User: Which surface of ferrous iron transport protein A does this minibinder cover?

Bacterial target: MVSRMIGRGNMKRPNILWELKEKSQAIIEDLGEKIPAKFQLRLGELGLLKSQPITCLKKTPFNGPILYQVGDGVISLAREVAENIYITRKKNG

Starting binder: QSLYEELDDFLEFLSEKAREEVLKEAKKKGADEVFFFFRNLKSGRTIVFFERREGDKYSFFEFEIKQ

Predicted complex (target, then binder):
Amino acid sequence: MVSRMIGRGNMKRPNILWELKEKSQAIIEDLGEKIPAKFQLRLGELGLLKSQPITCLKKTPFNGPILYQVGDGVISLAREVAENIYITRKKNG
Amino acid sequence: QSLYEELDDFLEFLSEKAREEVLKEAKKKGADEVFFFFRNLKSGRTIVFFERREGDKYSFFEFEIKQ
């Protein structure tokens, strides 16, 4: 029975890419408004698009940029960008 | 005072030689910030994106790192 339990907590607060643990994978849900539209388009061209899997590869100390993989590309993102990218876990919802 | 600190953070993922190349190009272009970098795993090509601020205007540049 996978009734209404699936959606009950999701509207409270979206998971953000910045919080994805090393070696974990998630699905990109959306890019937030604080990322300028031009930069959102550029990130999309590099593979950061809704429904695409993204993996956290390596974090740096002191809240430095984090290395992610999307498709065949690896991209480093500073906190200010990654905390404004929304994700869901790779569990079927 | 955190400009070079930001560049250093993004450059941590590059080799020392590559970091020197990027810093040299950023200085040549008058870049204020390394925005991010991208690496294609199949080709190994690595592209650094940075911006230069001219008053209220922004210019964006790409620089491909040589091996």

Reply: Its first strand pairs with the target strand running from Gly73 to Leu77. Binder side chains cover the target's Phe39, Arg42 and Leu46 on one side, and Thr60 and Pro65 on the other. All structures and outcomes here are computed, not measured.

User: Taking that binder as the current lead, rate Glu33→Arg as positive, negative or null for affinity. This first-strand glutamate has no stable target contact.

Reply: Null, most likely. Arg33 forms a salt bridge with target Glu80, but binder Phe60 leaves target Phe39, perhaps cancelling the gain.

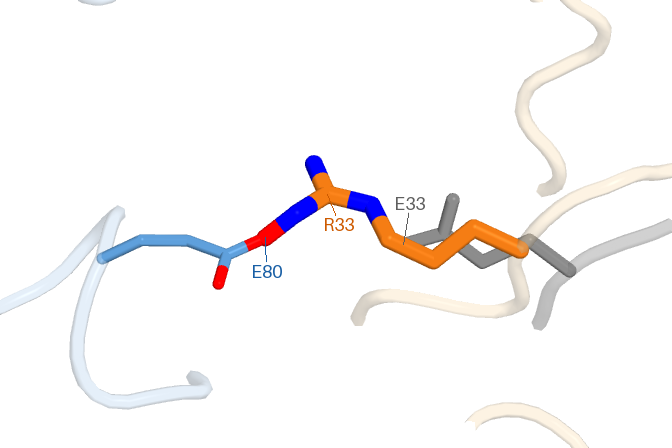
Glu33→Arg beside target Glu80, with the old side chain gray, the new one orange and the target blue. The close-ups each come from a single predicted structure, whose polar contacts are dashed; the description keeps to bonds found in a majority of the models.

User: Does Phe37→Leu with Glu62→Ala damage the interface? Phe37 touches target Leu67 and hydrogen-bonds to Ser76; third-strand Glu62 pairs with target Arg42.

Reply: Yes, binding likely suffers greatly, and no reliable pose emerges. Losing the ring, the salt bridge or both could be responsible.

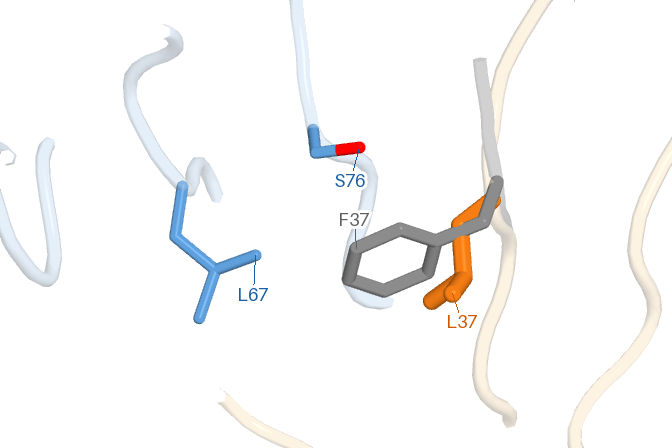
Phe37→Leu with target Leu67 and Ser76.

User: Would Phe38→Ala change binding? This first-strand ring rests on target Leu46 and Gly73.

Reply: Yes, it is predicted to weaken. The pose is uncertain, but alanine is probably too small to cover that patch.

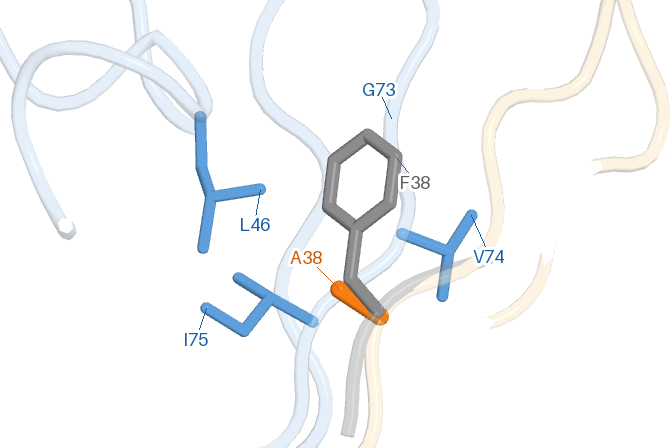
Phe38→Ala with target Leu46, Gly73, Val74 and Ile75.

User: Does Glu62→Lys, at the salt bridge to target Arg42, improve complementarity?

Reply: No, predicted binding worsens, with no dependable pose. Lysine plausibly turns attraction into repulsion.

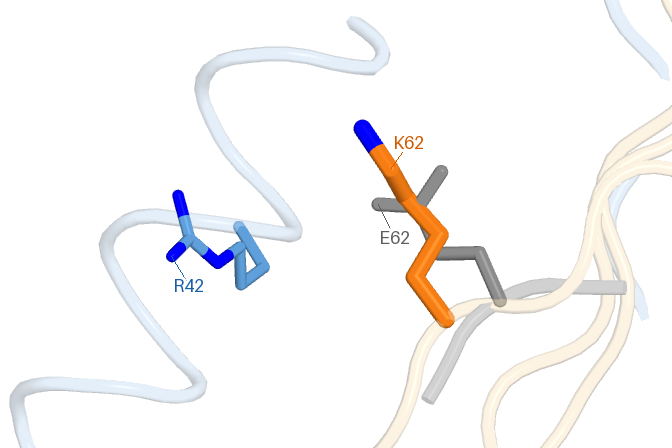
Glu62→Lys with target Arg42.

User: Tag Glu12→Met plus Glu51→Gly as better, worse or tie. First-helix Glu12 touches target Thr60; second-strand Glu51 has no consistent target partner.

Reply: Worse, by a large predicted margin. The binder cannot be placed reliably. Glycine may loosen its sheet, though neither edit is isolated.

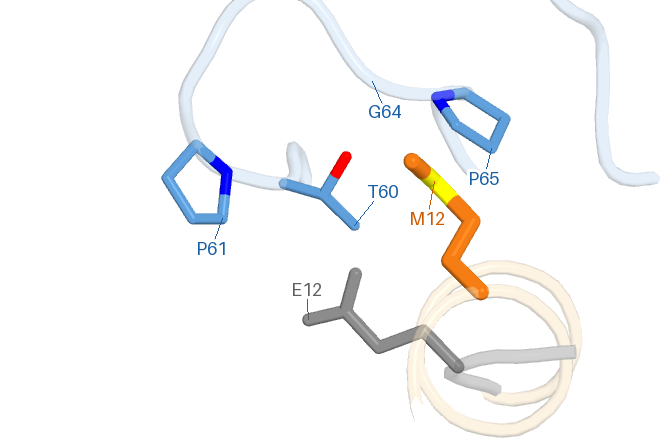
Glu12→Met overlaid on the earlier pose, near target Thr60 and Pro65.

User: Is the variant with Phe36→Glu and Phe37→Met the better binder? Phe36 contacts target Leu43, Leu46 and Ile75; Phe37 contacts target Leu67 and Ser76.

Reply: No, predicted worse. In a shifted pose, Glu36 meets target Ser76 and Leu77 and hydrogen-bonds to the Ala78 backbone, while Met37 keeps only backbone pairing with target Ser76. Binder Phe38 gains target Ile75, and binder Phe49 gains target Phe39. Placing a charge in nonpolar surroundings may outweigh those gains.

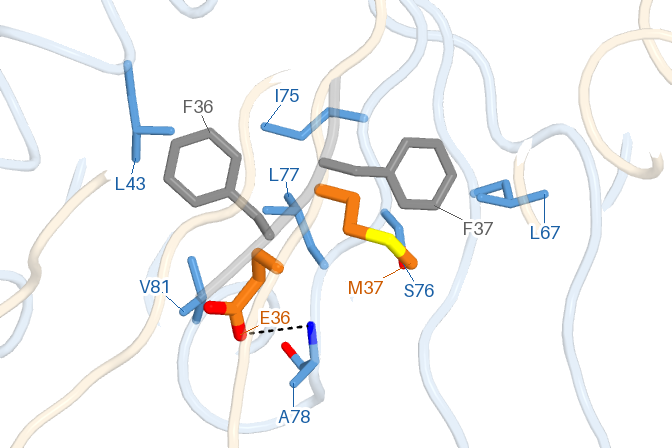
Phe36→Glu and Phe37→Met with target Leu67, Ser76, Leu77 and Ala78.

User: How would you rate Phe10→Gln with Phe13→Arg? In the first helix and following loop, both rings touch target Pro65 and Ser76, among others.

Reply: Negative, most likely. The binder shifts, and neither new residue holds a contact, suggesting that this patch prefers nonpolar partners.

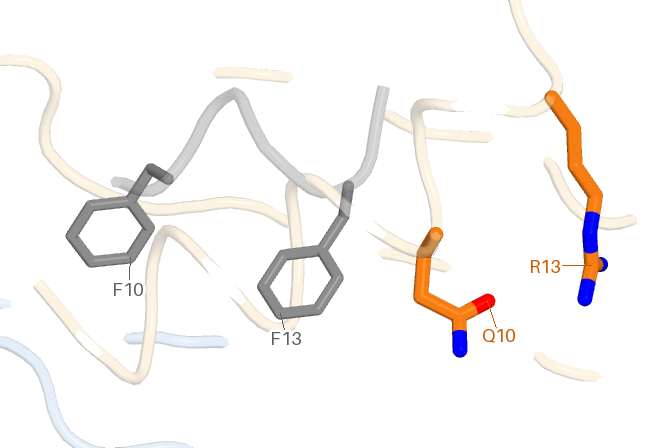
Phe10→Gln and Phe13→Arg, with the old binder overlaid on the new pose.

User: Does Glu12→Ser with Phe38→Trp harm the interface? Glu12 meets target Thr60, and Phe38 covers target Leu46 and Gly73.

Reply: No, binding likely holds. Ser12 loses its contact, while Trp38 keeps both partners and adds target Ile75. Position 38 seems to accept either large aromatic.

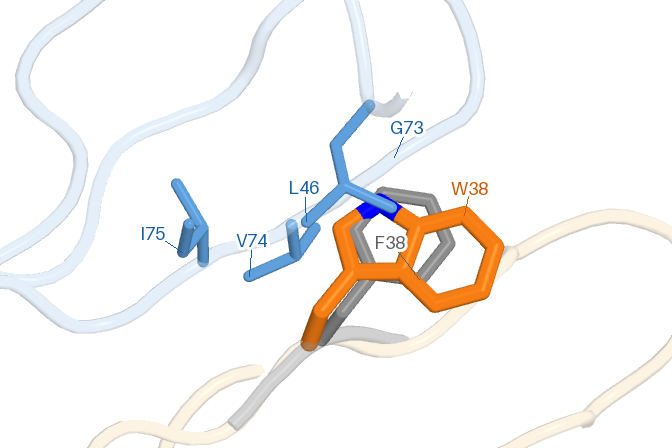
Phe38→Trp with target Leu46, Gly73 and Ile75.

User: Would Phe10→Leu make the design bind any differently? The ring spans target Pro65, Ser76, Leu77 and Ala78.

Reply: No, essentially no differently in the prediction. Leu10 lies against target Thr60 and Pro65, so a smaller hydrophobic group apparently suffices. The starting design remains the current lead.

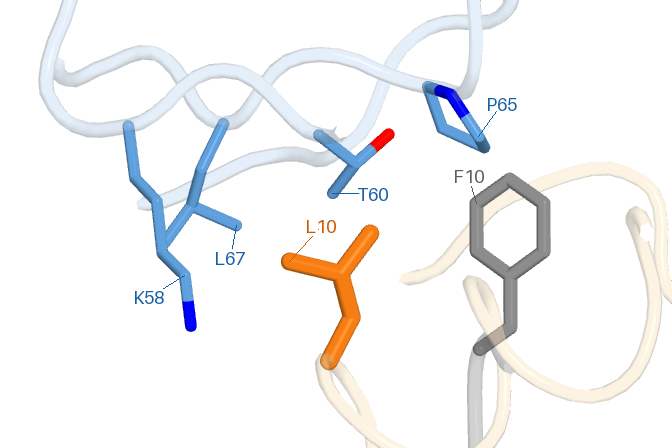
Phe10→Leu near target Thr60 and Pro65, with the old binder overlaid on the new pose.

User: Do Asn40→Phe, Leu41→Asp and Phe49→Tyr improve the fit? First-strand Asn40 grazes target Asp72 and Gly73, loop residue Leu41 contacts target Asp72 and Val74, and second-strand Phe49 touches target Leu46.

Reply: No, predicted binding worsens sharply, leaving the pose unresolved. Asp41 might repel target Asp72, but any of the three edits could contribute.

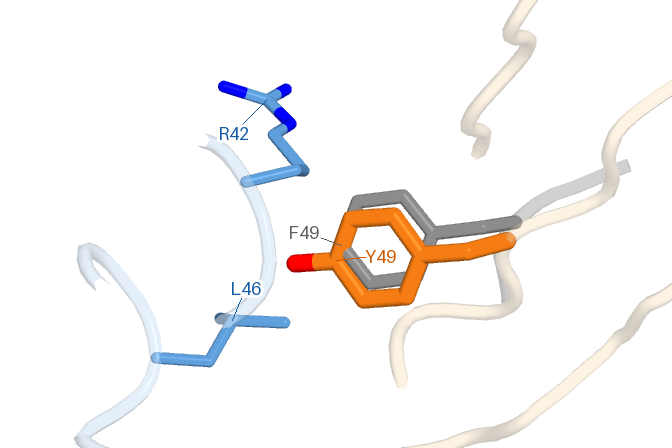
Phe49→Tyr with target Arg42 and Leu46.

User: Better, worse or tie for Glu12→Lys, Phe36→Ala and Phe37→Met? On the target, the glutamate touches Thr60, the first ring Leu43, Leu46 and Ile75, and the second Leu67 and Ser76.

Reply: Better, as modelled, so this becomes the current lead. Lys12 brushes target Thr60, Ala36 brushes target Phe39, Ser76 and Leu77, and Met37 keeps the backbone pairing with Ser76. Binder Phe35 gains a backbone hydrogen bond to target Ala78, while binder Phe38 and Leu41 reach target Ile75 and Gly73, respectively. A small, neutral residue at 36 may let the strands pair further. Met37 also appears in the weaker Glu36 variant, but no single edit can take the credit.

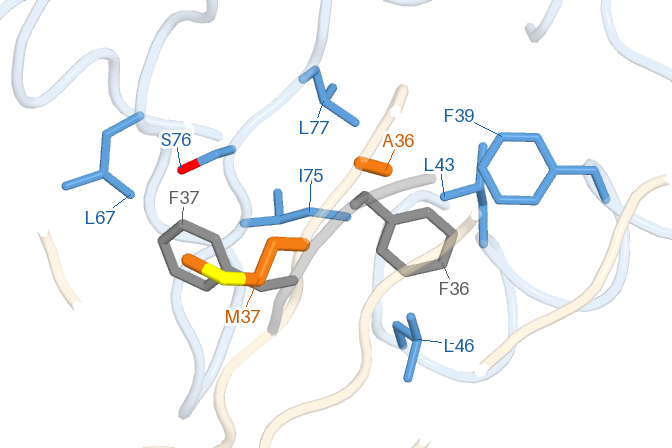
Phe36→Ala and Phe37→Met with target Phe39, Ile75, Ser76 and Leu77.

User: Rate Ala36→Thr with Arg39→Leu. Ala36 lightly touches target Phe39, Ser76 and Leu77; Arg39 pairs its backbone with target Val74.

Reply: Strongly negative, most likely, with no trustworthy pose. Branched threonine might crowd the paired strands, or leucine might suit position 39 poorly.

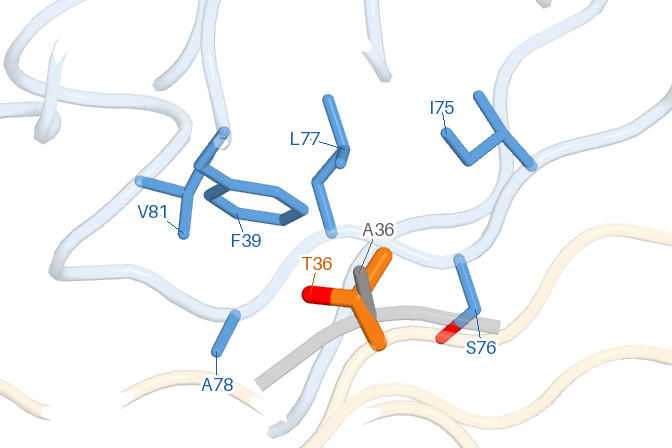
Ala36→Thr with target Phe39, Ile75, Ser76 and Leu77.

User: Can you tell whether Leu7→Trp damages the interface? This first-helix leucine makes no lasting target contact.

Reply: It likely benefits binding, and joins the current lead. Trp7 makes no lasting contact either. Binder Glu33 moves away from like-charged target Glu80, but binder Arg45 approaches target Arg42, and binder Leu41 loses target Gly73. These contacts do not explain the gain.

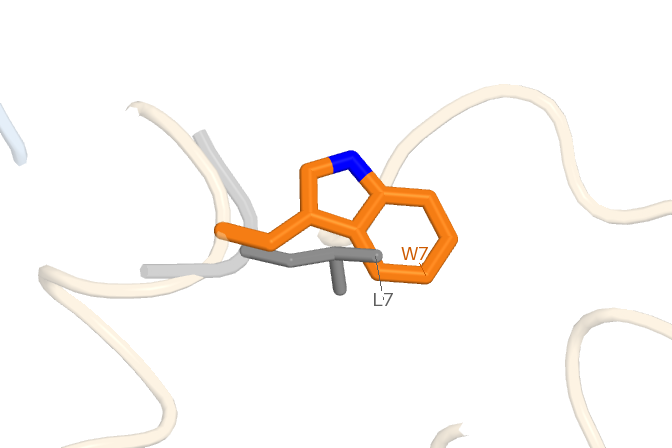
Leu7→Trp in the binder.

User: Would Phe35→Leu with Asn40→Lys alter binding? Phe35 touches target Phe39 and Val81 and pairs with Ala78; Asn40 skims target Asp72 and Gly73.

Reply: Yes, it is predicted to strengthen, and both edits carry forward. Leu35 keeps those contacts and adds target Glu80. Lys40 takes over a salt bridge to target Asp72 from binder Lys42, and binder Leu41 regains target Gly73. The strand may position a lysine better than the loop does, though Leu35 could matter as much.

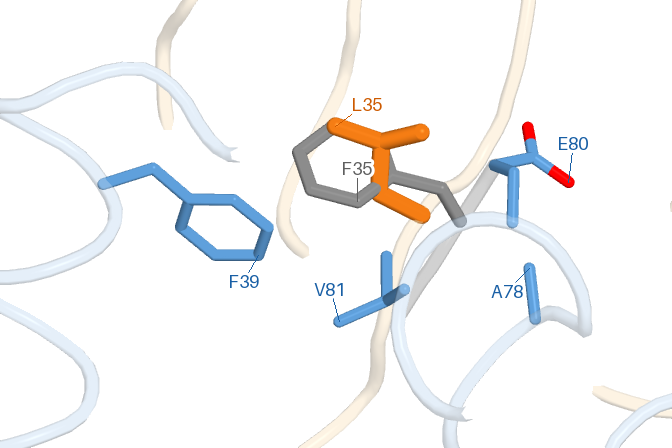
Phe35→Leu with target Phe39, Ala78, Glu80 and Val81.

User: Do Glu6→Gln, Arg19→Gln and Phe60→Ile improve complementarity? The first two sit in helices without regular target contacts; third-strand Phe60 leans on target Phe39.

Reply: No, computed binding is far worse. Gln6 grazes target Pro65 and Glu80, Gln19 stays clear, and Ile60 still meets target Phe39. Binder Lys40 loses its salt bridge, which may account for part of the drop.

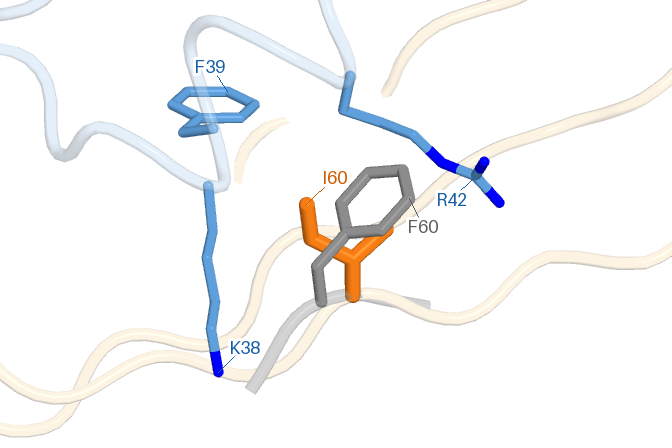
Phe60→Ile near target Lys38, Phe39 and Arg42, with the old binder overlaid on the new pose.

User: Tag Asp9→Asn as better, worse or tie. This first-helix aspartate sits against target Pro65.

Reply: Much worse, by prediction, with no settled pose. The similar shapes suggest that charge matters, although the proline contact does not explain why.

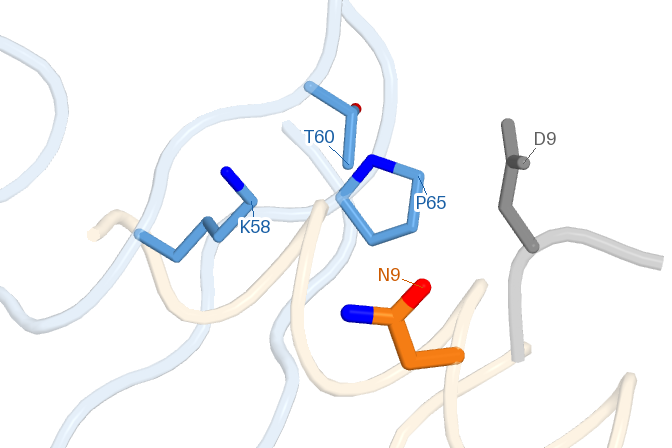
Asp9→Asn overlaid on the earlier pose, near target Lys58, Thr60 and Pro65.

User: Is the Ile47→Thr variant the better binder? Second-strand Ile47 only just reaches target Arg42.

Reply: No, predicted far worse, and its placement is uncertain. A smaller, polar residue may weaken the packing that supports the binding face.

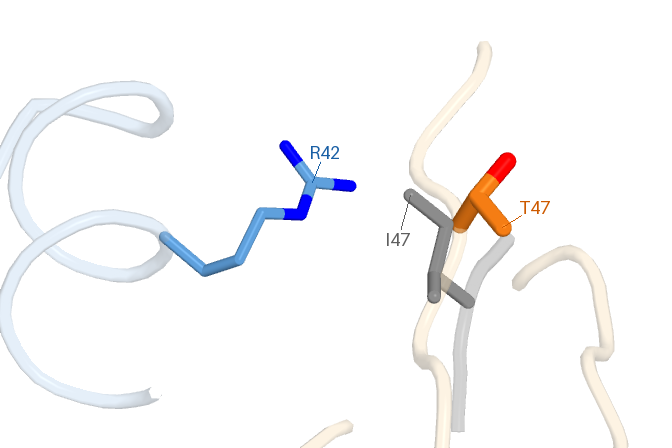
Ile47→Thr overlaid on the earlier pose, near target Arg42.

User: Which design comes out best, and what does this target want?

Reply: The current lead carries Leu7→Trp, Glu12→Lys, Phe35→Leu, Phe36→Ala, Phe37→Met and Asn40→Lys, and is predicted to bind far better than the start.

Its sequence: QSLYEEWDDFLKFLSEKAREEVLKEAKKKGADEVLAMFRKLKSGRTIVFFERREGDKYSFFEFEIKQ

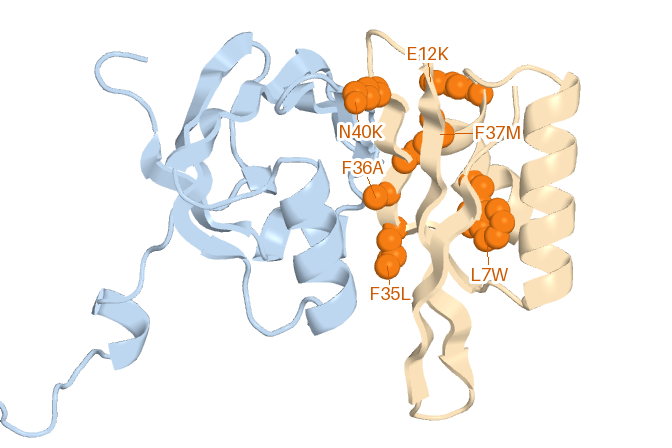
The final complex, with the target pale blue, the binder pale orange and changed side chains as orange spheres.

The predictions favor backbone pairing from binder positions 35, 37, 39 and 41 to target Ala78, Ser76, Val74 and Asp72. Along that binder stretch, they favor hydrophobic residues at 35, 37 and 41, a small one at 36 and an aromatic at 38. Binder Phe49 and Phe60 cover target Phe39, and a hydrophobic residue at 10 covers target Pro65. Salt bridges join binder Lys40 to target Asp72 and binder Glu62 to target Arg42. Binder Trp7, Asp9 and Ile47 are also favored, for less clear reasons.

In the binder, the predictions argue against cutting position 38 down to alanine, reversing the charge at 62, neutralizing 9 or making 47 polar. Less directly, since the evidence comes from combined edits, they disfavor acids at 36 and 41 and polar residues at 10 and 13.